# Shaping an antibody interface against a DUF1652 protein

The starting design is an antibody Fv with no settled position on its target, a DUF1652 domain-containing protein. All structures and effects described here come from computer prediction, not from measurement.

Target sequence: MNAPLRVNEALLIADHAFEPFQCVAWDAPNGTGELSLAVIDRTSTRIGAKQVSSRIYSDPAQWASLIEEVRAELCEKGYDLQPWSMPK

Starting design: VH: EVQLVESGGGLVQPGRSLRLSCAASGFTFSSYAMNWVRQAPGKGLEWVSGISGDGSSTSYADSVQGRFTISRDNGKNSLYLQMNSLRAEDTALYFCAKGRSADYYSGPLDVWGQGTMVTVSS VL: QSELTQPRSVSGSPGQSVTISCTGSSSGTFLIGPVHWYQQHPGKAPKLLISGNKYRESGVPDRFSGSKSGNTASLTISGLQAEDEADYYCQSTNFSRDTTVFGTGTDVTVL

In silico complex, binder last:
């Protein structure tokens, strides 16, 4: 039983979910409140990207699932991520 | 050693054109995005333009869009900036700078040249 | 055009610490990208000190440290020395426009 996440809470979660790499986020160009997300390595290379609706990032379970999907994709590409789990 | 040497600066009148060059050595030039950064006398750094390692993508600061063209010749290890319709506010020391990846125009800029001075004055 | 704000100047006595902030404030950007830090002595090209918020470049003394929290990055110079007197710039990438942004620059004075 988890309350919906506000955008700042969702972003704080994402900011720590891809360590040692960094997540960046900005408005999607469609103006609907969607976010563009990217994961950036230490050389500023974009190594992963997603566009996410508020329906997903405001739901803790869906947010965790999307983050785990992106983490799995990065691991498949050979990136070593720190262990992570969705905060309670 | 990794080196970047700019050339082609000088004194030009407003409305004229100038072409800057940057000779690169000591690294695999085509593997890295390259950048032009300028600094007006007594002022801060201003990014001007960037180009991907293979030359397929370019980006420009709003202040130069439509007037400046970045290009590279990976066979000659050279970066260029064609500057058209020059204005007094383009007066600056122009640096060539190397990025750390091919996929972005900029990131950390780990190697810089010493710059070439462009003065636009009547 | 710049969306990264730094203080105009900071000063400290030898041996003290100074901290330079770098704050993003672009509307439509919710989480800024990695921040890099450059030192520039008069008449010289900028030199990369810190990449990726906190990673010191080879040959950079460990009295230089960087961090980022939210939309603010910080460079701290501990044990300030005379040769640290220089201009300092932060830099990041606007990934929505694929452009580079430098901070407004900070003049560090050693008293």
């Amino acid at each position: 039983m988890n309350a919906p996440l506000r955008v700042n809470e969702a972003l704080l979660i994402a900011d720590h979910a891809f360590e040692p790499f960094q997540c960046v986020a900005w408005d999607a160009p469609n103006g609907t409140g969607e976010l563009s997300l990217a994961v950036i390595d230490r050389t500023s290379t974009r190594i992963g990207a997603k566009q996410v609706s508020s329906r997903i990032y405001s739901d803790p379970a869906q947010w965790a699932s999307l983050i785990e999907e992106v983490r799995a994709e990065l691991c498949e590409k050979g990136y070593d991520l720190q262990p992570w789990s969705m905060p309670k | 050693e990794v080196q970047l040497v700019e050339s082609g600066g000088g004194l030009v009148q407003p409305g004229r054109s100038l072409r800057l060059s940057c000779a690169a050595s000591g690294f695999t030039f085509s593997s890295y995005a390259m950048n032009w950064v300028r600094q007006a006398p007594g002022k801060g750094l201003e990014w001007v333009s960037g180009i991907s390692g293979d030359g397929s993508s370019t980006s420009y600061a709003d202040s130069v869009q439509g007037r400046f063209t970045i290009s590279r010749d990976n066979g000659k290890n050279s970066l260029y900036l064609q500057m058209n319709s020059l204005r007094a506010e383009d007066t600056a020391l122009y640096f060539c700078a190397k990025g750390r990846s091919a996929d972005y125009y900029s990131g950390p800029l780990d190697v810089w040249g010493q710059g070439t001075m462009v003065t636009v004055s009547s | 055009q710049s969306e990264l704000t730094q203080p105009r100047s900071v000063s400290g006595s030898p041996g003290q610490s100074v901290t330079i902030s770098c704050t993003g404030s672009s509307s439509g950007t919710f989480l800024i990208g990695p921040v890099h830090w450059y030192q520039q002595h008069p008449g010289k090209a900028p030199k990369l000190l810190i990449s990726g918020n906190k990673y010191r470049e080879s040959g950079v003394p460990d009295r230089f440290s960087g961090s980022k929290s939210g939309n603010t990055a910080s460079l701290t110079i501990s044990g300030l020395q005379a040769e640290d007197e220089a201009d300092y710039y932060c830099q990041s990438t606007n990934f929505s426009r694929d452009t580079t942004v430098f901070g407004t620059g900070t003049d560090v004075t050693v008293l």

Numbering runs sequentially along each chain. Antibody residues are marked heavy or light, and all others belong to the target. Each mutant is built on the best design so far, called the baseline.

## CDR-H3 and the light-chain loops

Heavy Y104Q with light S96P, compared with the starting design, is predicted to enhance affinity. The antibody now takes up a defined position, with heavy Gln104 in CDR-H3 against the target loop at Ser44 and Thr45, and light Pro96 in CDR-L3 against Trp26. Glutamine plausibly suits small polar neighbours, and proline rings often pack well on tryptophan, but either mutation could be responsible. Both enter the baseline.

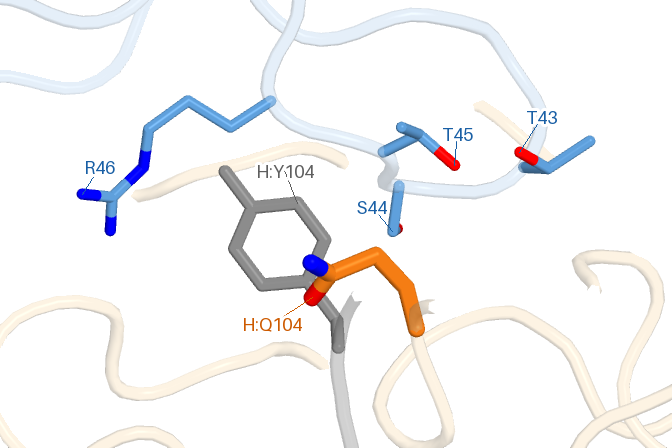
Heavy Y104Q beside Thr43, Ser44, Thr45 and Arg46, with the old side chain gray, the new one orange and target residues blue. In every panel, a dashed line is a polar contact in that particular model; the text follows the consensus of the predictions, so the two can differ.

The light P34Y change helps predicted binding. Proline at this CDR-L1 position rests on Gln22 and Ile40, while tyrosine keeps both and extends to Asp41 and Arg42. The backbone of light Gly70 also gains a hydrogen bond to Asp15, although CDR-H3 loses contacts with Thr43 and Thr45. The larger ring's reach may outweigh those losses, and the mutation is kept.

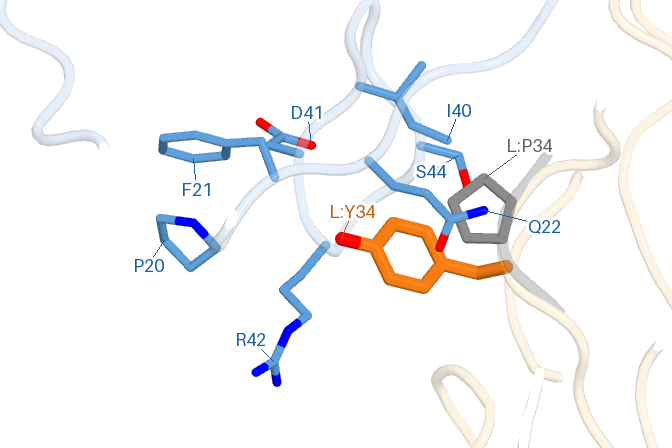
Light P34Y with target residues including Gln22, Ile40, Asp41 and Arg42.

The short version for heavy Q104I with light G33N: much worse binding is expected. In the baseline, heavy Gln104 lies against Ser44, and light Gly33 grazes Gln22, Val24 and Ile40. The mutant can no longer be placed reliably and is dropped. Isoleucine may suit the polar loop poorly, or asparagine may crowd CDR-L1.

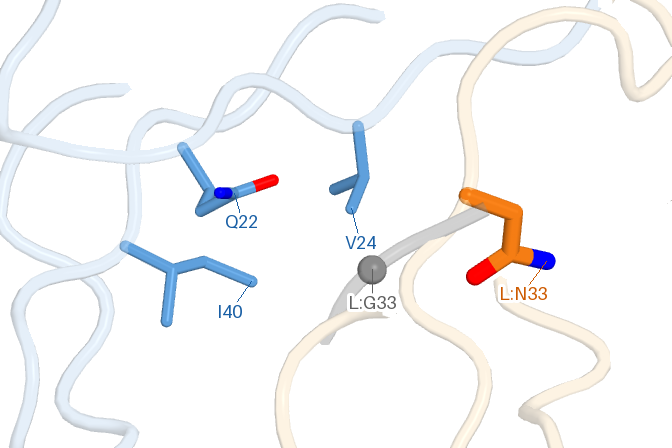
Light G33N near target Gln22, Val24 and Ile40.

Light F30Y with light I32R is predicted to reduce affinity sharply. Light Phe30 sits among Leu11, Ala25, Trp26, Asp27 and Leu35, with a backbone hydrogen bond to Ala25, while light Ile32 skims the strand from Gln22 to Val24. With both mutations, no dependable arrangement emerges. A hydroxyl in largely nonpolar surroundings or a long, charged arginine could be the cause. Neither is kept.

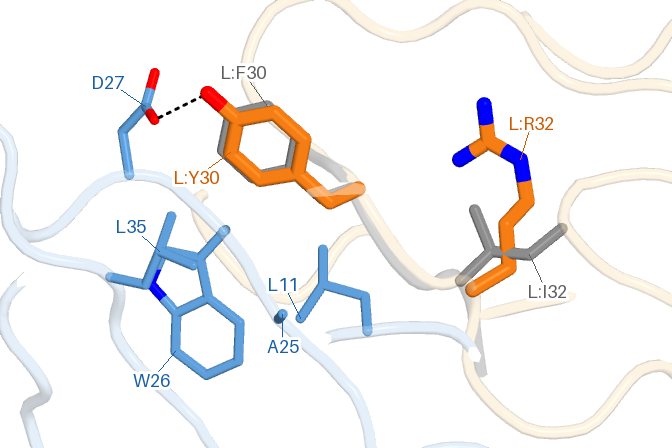
Light F30Y and I32R with target Leu11, Ala25, Trp26, Asp27 and Leu35.

The heavy R100E change is about neutral for modelled binding. Neither arginine nor glutamate makes lasting contact with the target from this CDR-H3 position, which probably explains why even a charge reversal matters so little. The baseline keeps arginine.

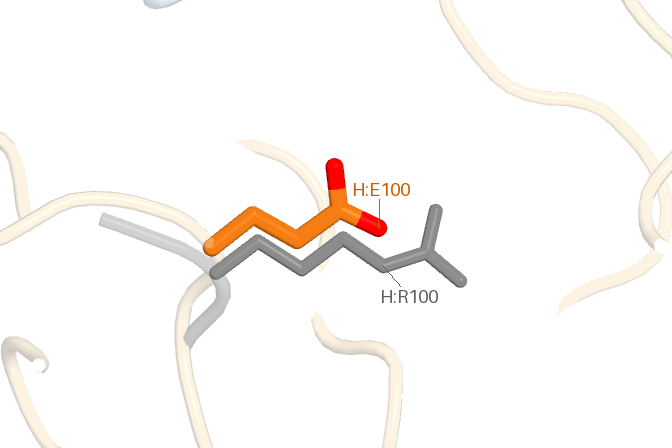
Heavy R100E, with no target residue close enough to be drawn.

## Backbone contacts along the target's strand and loop

For light G28N, the prediction is worse binding. Glycine and asparagine make the same backbone hydrogen bond from CDR-L1 to Asp27, and light Tyr34 even gains one to the backbone of Pro20. The contacts do not explain the decline, and glycine stays.

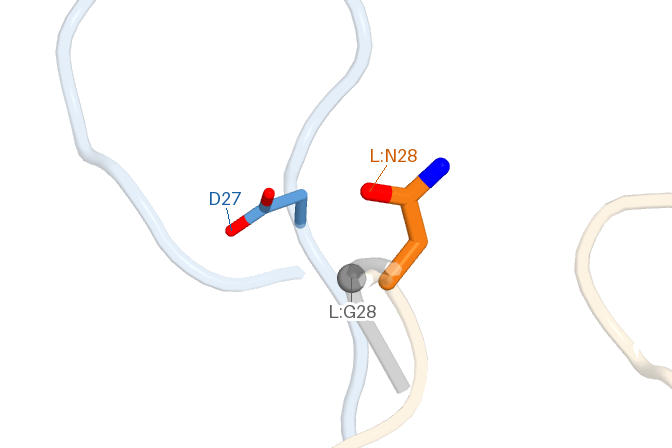
Light G28N beside target Asp27.

Heavy P108V with light I32N is predicted to enhance affinity over the baseline. Heavy Pro108 in CDR-H3 has no stable contact, whereas valine rests on Thr43 and pairs with it backbone to backbone. Replacing proline frees a backbone NH and relaxes the local geometry, which may permit that bond. Light Asn32 trades isoleucine's glancing contacts for a hydrogen bond from its backbone to Gln22.

The surrounding interface shifts too. Heavy Ser101 and heavy Gln104 meet Thr45, and the glutamine bonds to the Arg46 backbone while giving up its packing against Ser44. Light Phe30 loses its bond to Ala25, and light Leu31 leaves Val24. Both mutations are carried forward, their separate contributions unknown.

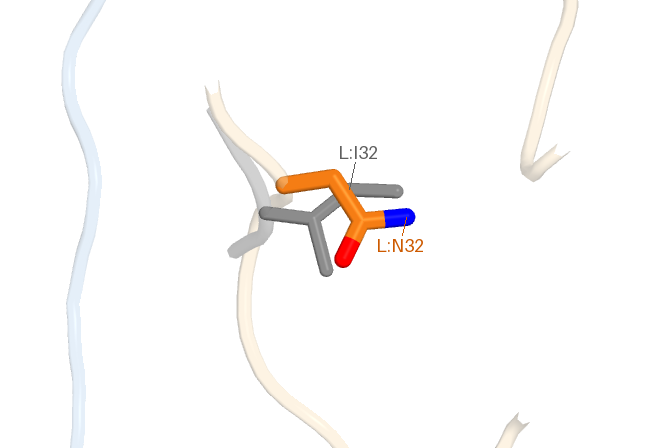
Light I32N, with no target residue near enough to appear.

The combined light G33T and Y34S change hurts predicted binding. Light Thr33 only brushes Gln22 and Val24, losing glycine's faint touch on Ile40. Light Ser34 hydrogen bonds to Gln22 but gives up tyrosine's packing across Gln22, Ile40, Asp41 and Arg42. New contacts from light Leu31 to Val24 and light Phe95 to Ser44 apparently do not compensate. Either threonine's branching or the missing ring may be at fault, and the baseline stands.

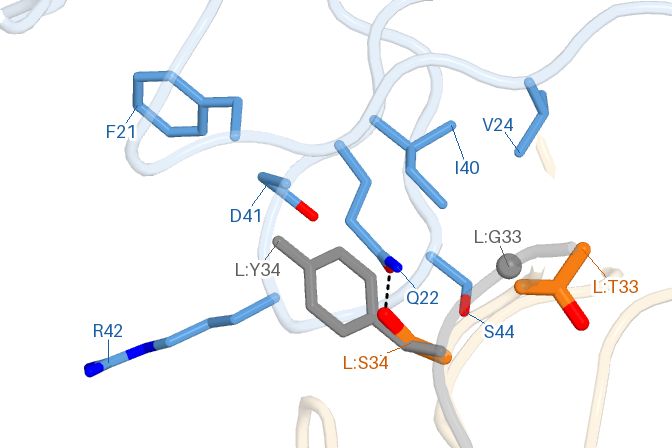
Light Y34S and G33T with target residues including Gln22, Val24, Ile40 and Arg42.

The short version for light G52Q with light Y55N: far worse predicted binding. Both CDR-L2 positions engage Arg42 in the baseline, glycine through a hydrogen bond between backbones and tyrosine through packing. The mutant finds no reliable position and is discarded. Glutamine may obstruct the close backbone approach, or asparagine may offer arginine too little surface.

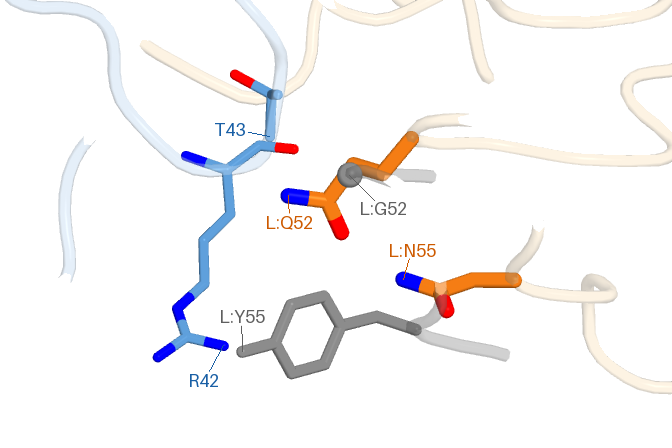
Light G52Q and Y55N beside target Arg42 and Thr43.

## Side chains around Val24, Ile40 and Arg46

Light F30L with light Y34P is predicted to roughly preserve affinity. Leucine loses phenylalanine's contacts with Ala25 and Trp26, and proline keeps Gln22 and Ile40 but not Asp41 or Arg42. Light Phe95 gains contact with Ser44, though that hardly explains why the losses cost so little. Tyrosine's earlier advantage may depend on the residues around it. The baseline is unchanged.

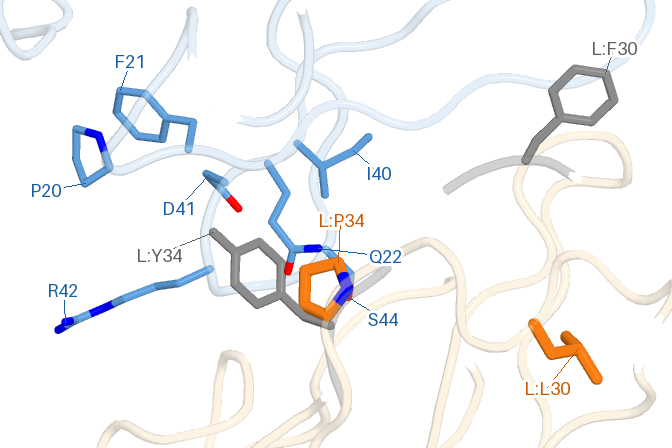
Light Y34P and F30L with target residues including Gln22, Ile40, Asp41 and Arg42.

The heavy Q104T and light F95Y pair is about neutral for computed binding. Threonine retains glutamine's contact with Thr45 and its bond to the Arg46 backbone, but neither bonds to Ser44 nor packs against Arg46. In CDR-L3, tyrosine covers Val24, Trp26 and Ile40 as phenylalanine does, but loses Arg46. The retained contacts may be sufficient, and neither mutation is adopted.

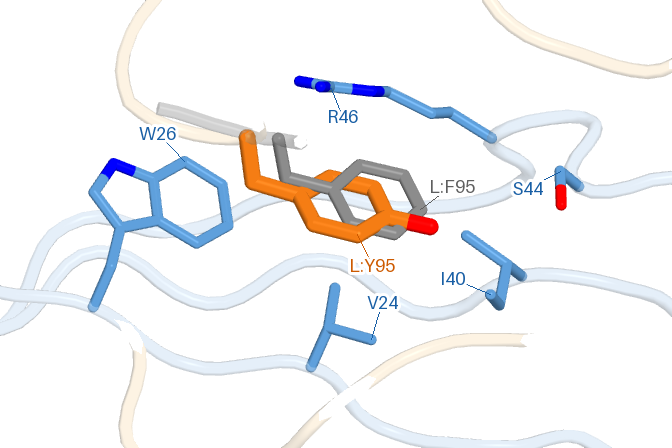
Light F95Y among target Val24, Trp26, Ile40, Ser44 and Arg46.

For light L31W with light F95Y, better binding is expected. Light Leu31 lies against Asp15, whereas tryptophan meets Leu11, a more natural partner for a hydrophobic side chain. This time, with heavy Gln104 present, light Tyr95 keeps all of phenylalanine's contacts and adds Ser44, including a hydrogen bond to its backbone. Since the previous mutant also carries F95Y without a net gain, the tyrosine cannot take sole credit. Both mutations join the baseline.

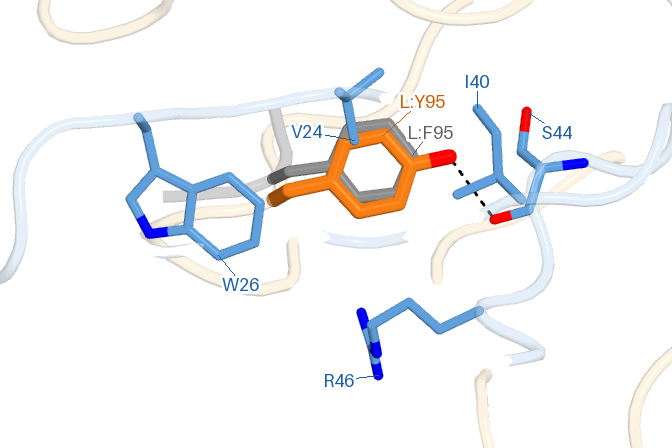
Light F95Y with target Val24, Trp26, Ile40, Ser44 and Arg46.

Heavy S106L, compared with this baseline, is predicted to reduce affinity. The CDR-H3 position makes little contact either way, with serine grazing Arg46 and leucine grazing Ser44. However, heavy Gln104 loses its bonds to the Ser44 and Arg46 backbones, and light Tyr95 parts from Arg46. The bulkier side chain probably disturbs its neighbours, so serine stays.

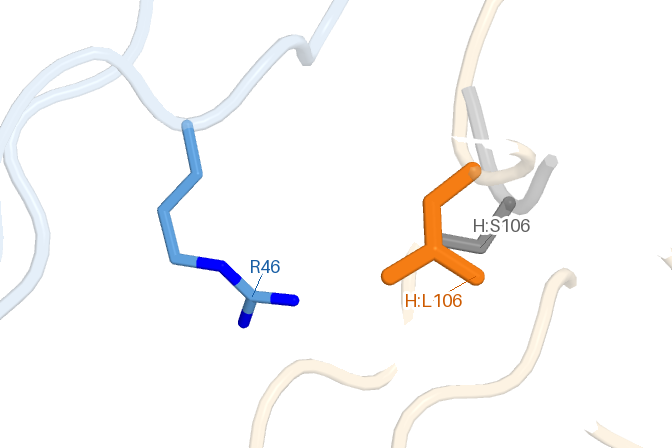
Heavy S106L near target Arg46.

The light F30M and Y95L change hurts predicted binding badly. Light Phe30, which by now rests on Leu11, gives way to a methionine with no persistent contact. Light Leu95 still reaches Val24, Trp26, Ile40 and Arg46, but loses both packing and hydrogen bonding at Ser44. The earlier tolerance of light F30L makes the missing tyrosine the likelier cause, although no mutant isolates it. The pair is rejected.

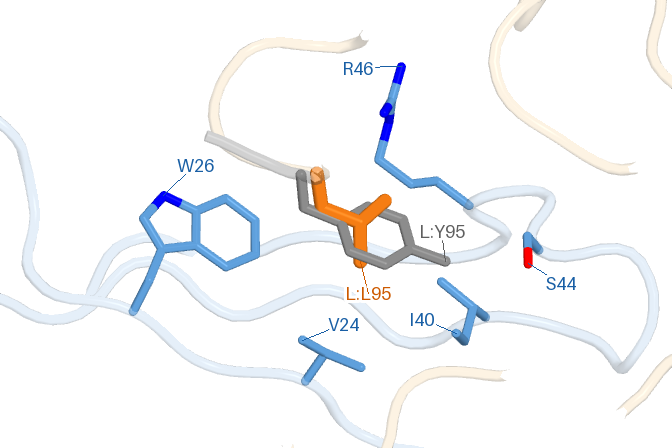
Light Y95L among target Val24, Trp26, Ile40, Ser44 and Arg46.

The short version for light G33A: better predicted binding. Alanine only skims Val24 and Ile40, and loses glycine's faint contact with Gln22. Nearby, however, light Thr29 settles on Val24 and light Asn32 bonds to the Cys23 backbone. A methyl group may steady CDR-L1 without the bulk of asparagine or threonine. The mutation is kept.

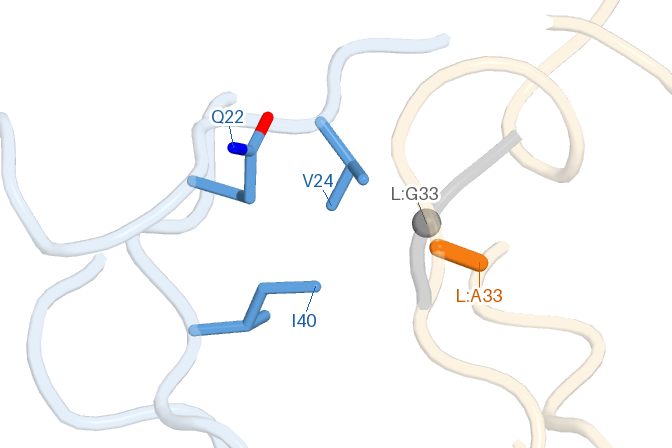
Light G33A near target Gln22, Val24 and Ile40.

## The whole interface

The best design carries heavy Y104Q and P108V with light L31W, I32N, G33A, P34Y, F95Y and S96P. It has a confidently modelled interface and is predicted to bind far better than the start.

Final design: VH: EVQLVESGGGLVQPGRSLRLSCAASGFTFSSYAMNWVRQAPGKGLEWVSGISGDGSSTSYADSVQGRFTISRDNGKNSLYLQMNSLRAEDTALYFCAKGRSADQYSGVLDVWGQGTMVTVSS VL: QSELTQPRSVSGSPGQSVTISCTGSSSGTFWNAYVHWYQQHPGKAPKLLISGNKYRESGVPDRFSGSKSGNTASLTISGLQAEDEADYYCQSTNYPRDTTVFGTGTDVTVL

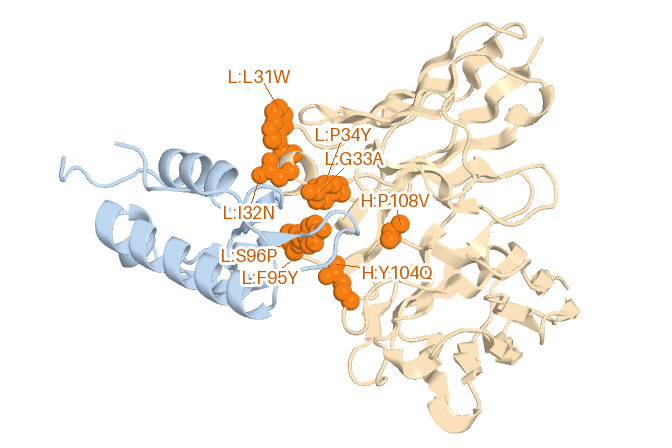
The final complex, with the target pale blue, the antibody pale orange and side chains that differ from the start as orange spheres.

On the target's hydrophobic patch of Val24, Trp26 and Ile40, the predictions favor rings: an aromatic at light 95, ideally a tyrosine that also bonds to Ser44, and proline at light 96. Tyrosine at light 34 extends the coverage toward Arg42, though its benefit seems to depend on context. Elsewhere in CDR-L1, they favor glycine at light 28 and alanine at light 33. Light Trp31 and light Asn32, which bonds to Asp15 and Cys23, are supported only as members of pairs.

Along the target loop from Arg42 to Arg46, the favored design relies on polar partners and close backbone contact. Light Gly52 and heavy Val108 pair with the backbones of Arg42 and Thr43, and light Tyr55 lies against Arg42. Heavy Gln104 bonds to Ser44 and Arg46, light His36 bonds to Ser44, and light Asp98 forms a salt bridge with Arg46.

The predictions argue against leucine at heavy 106 and asparagine at light 28. On the evidence of paired mutations, they also discourage side chains larger than alanine at light 33, combining light Tyr30 with light Arg32, replacing both CDR-L2 contacts with Arg42, and removing the ring at light 95.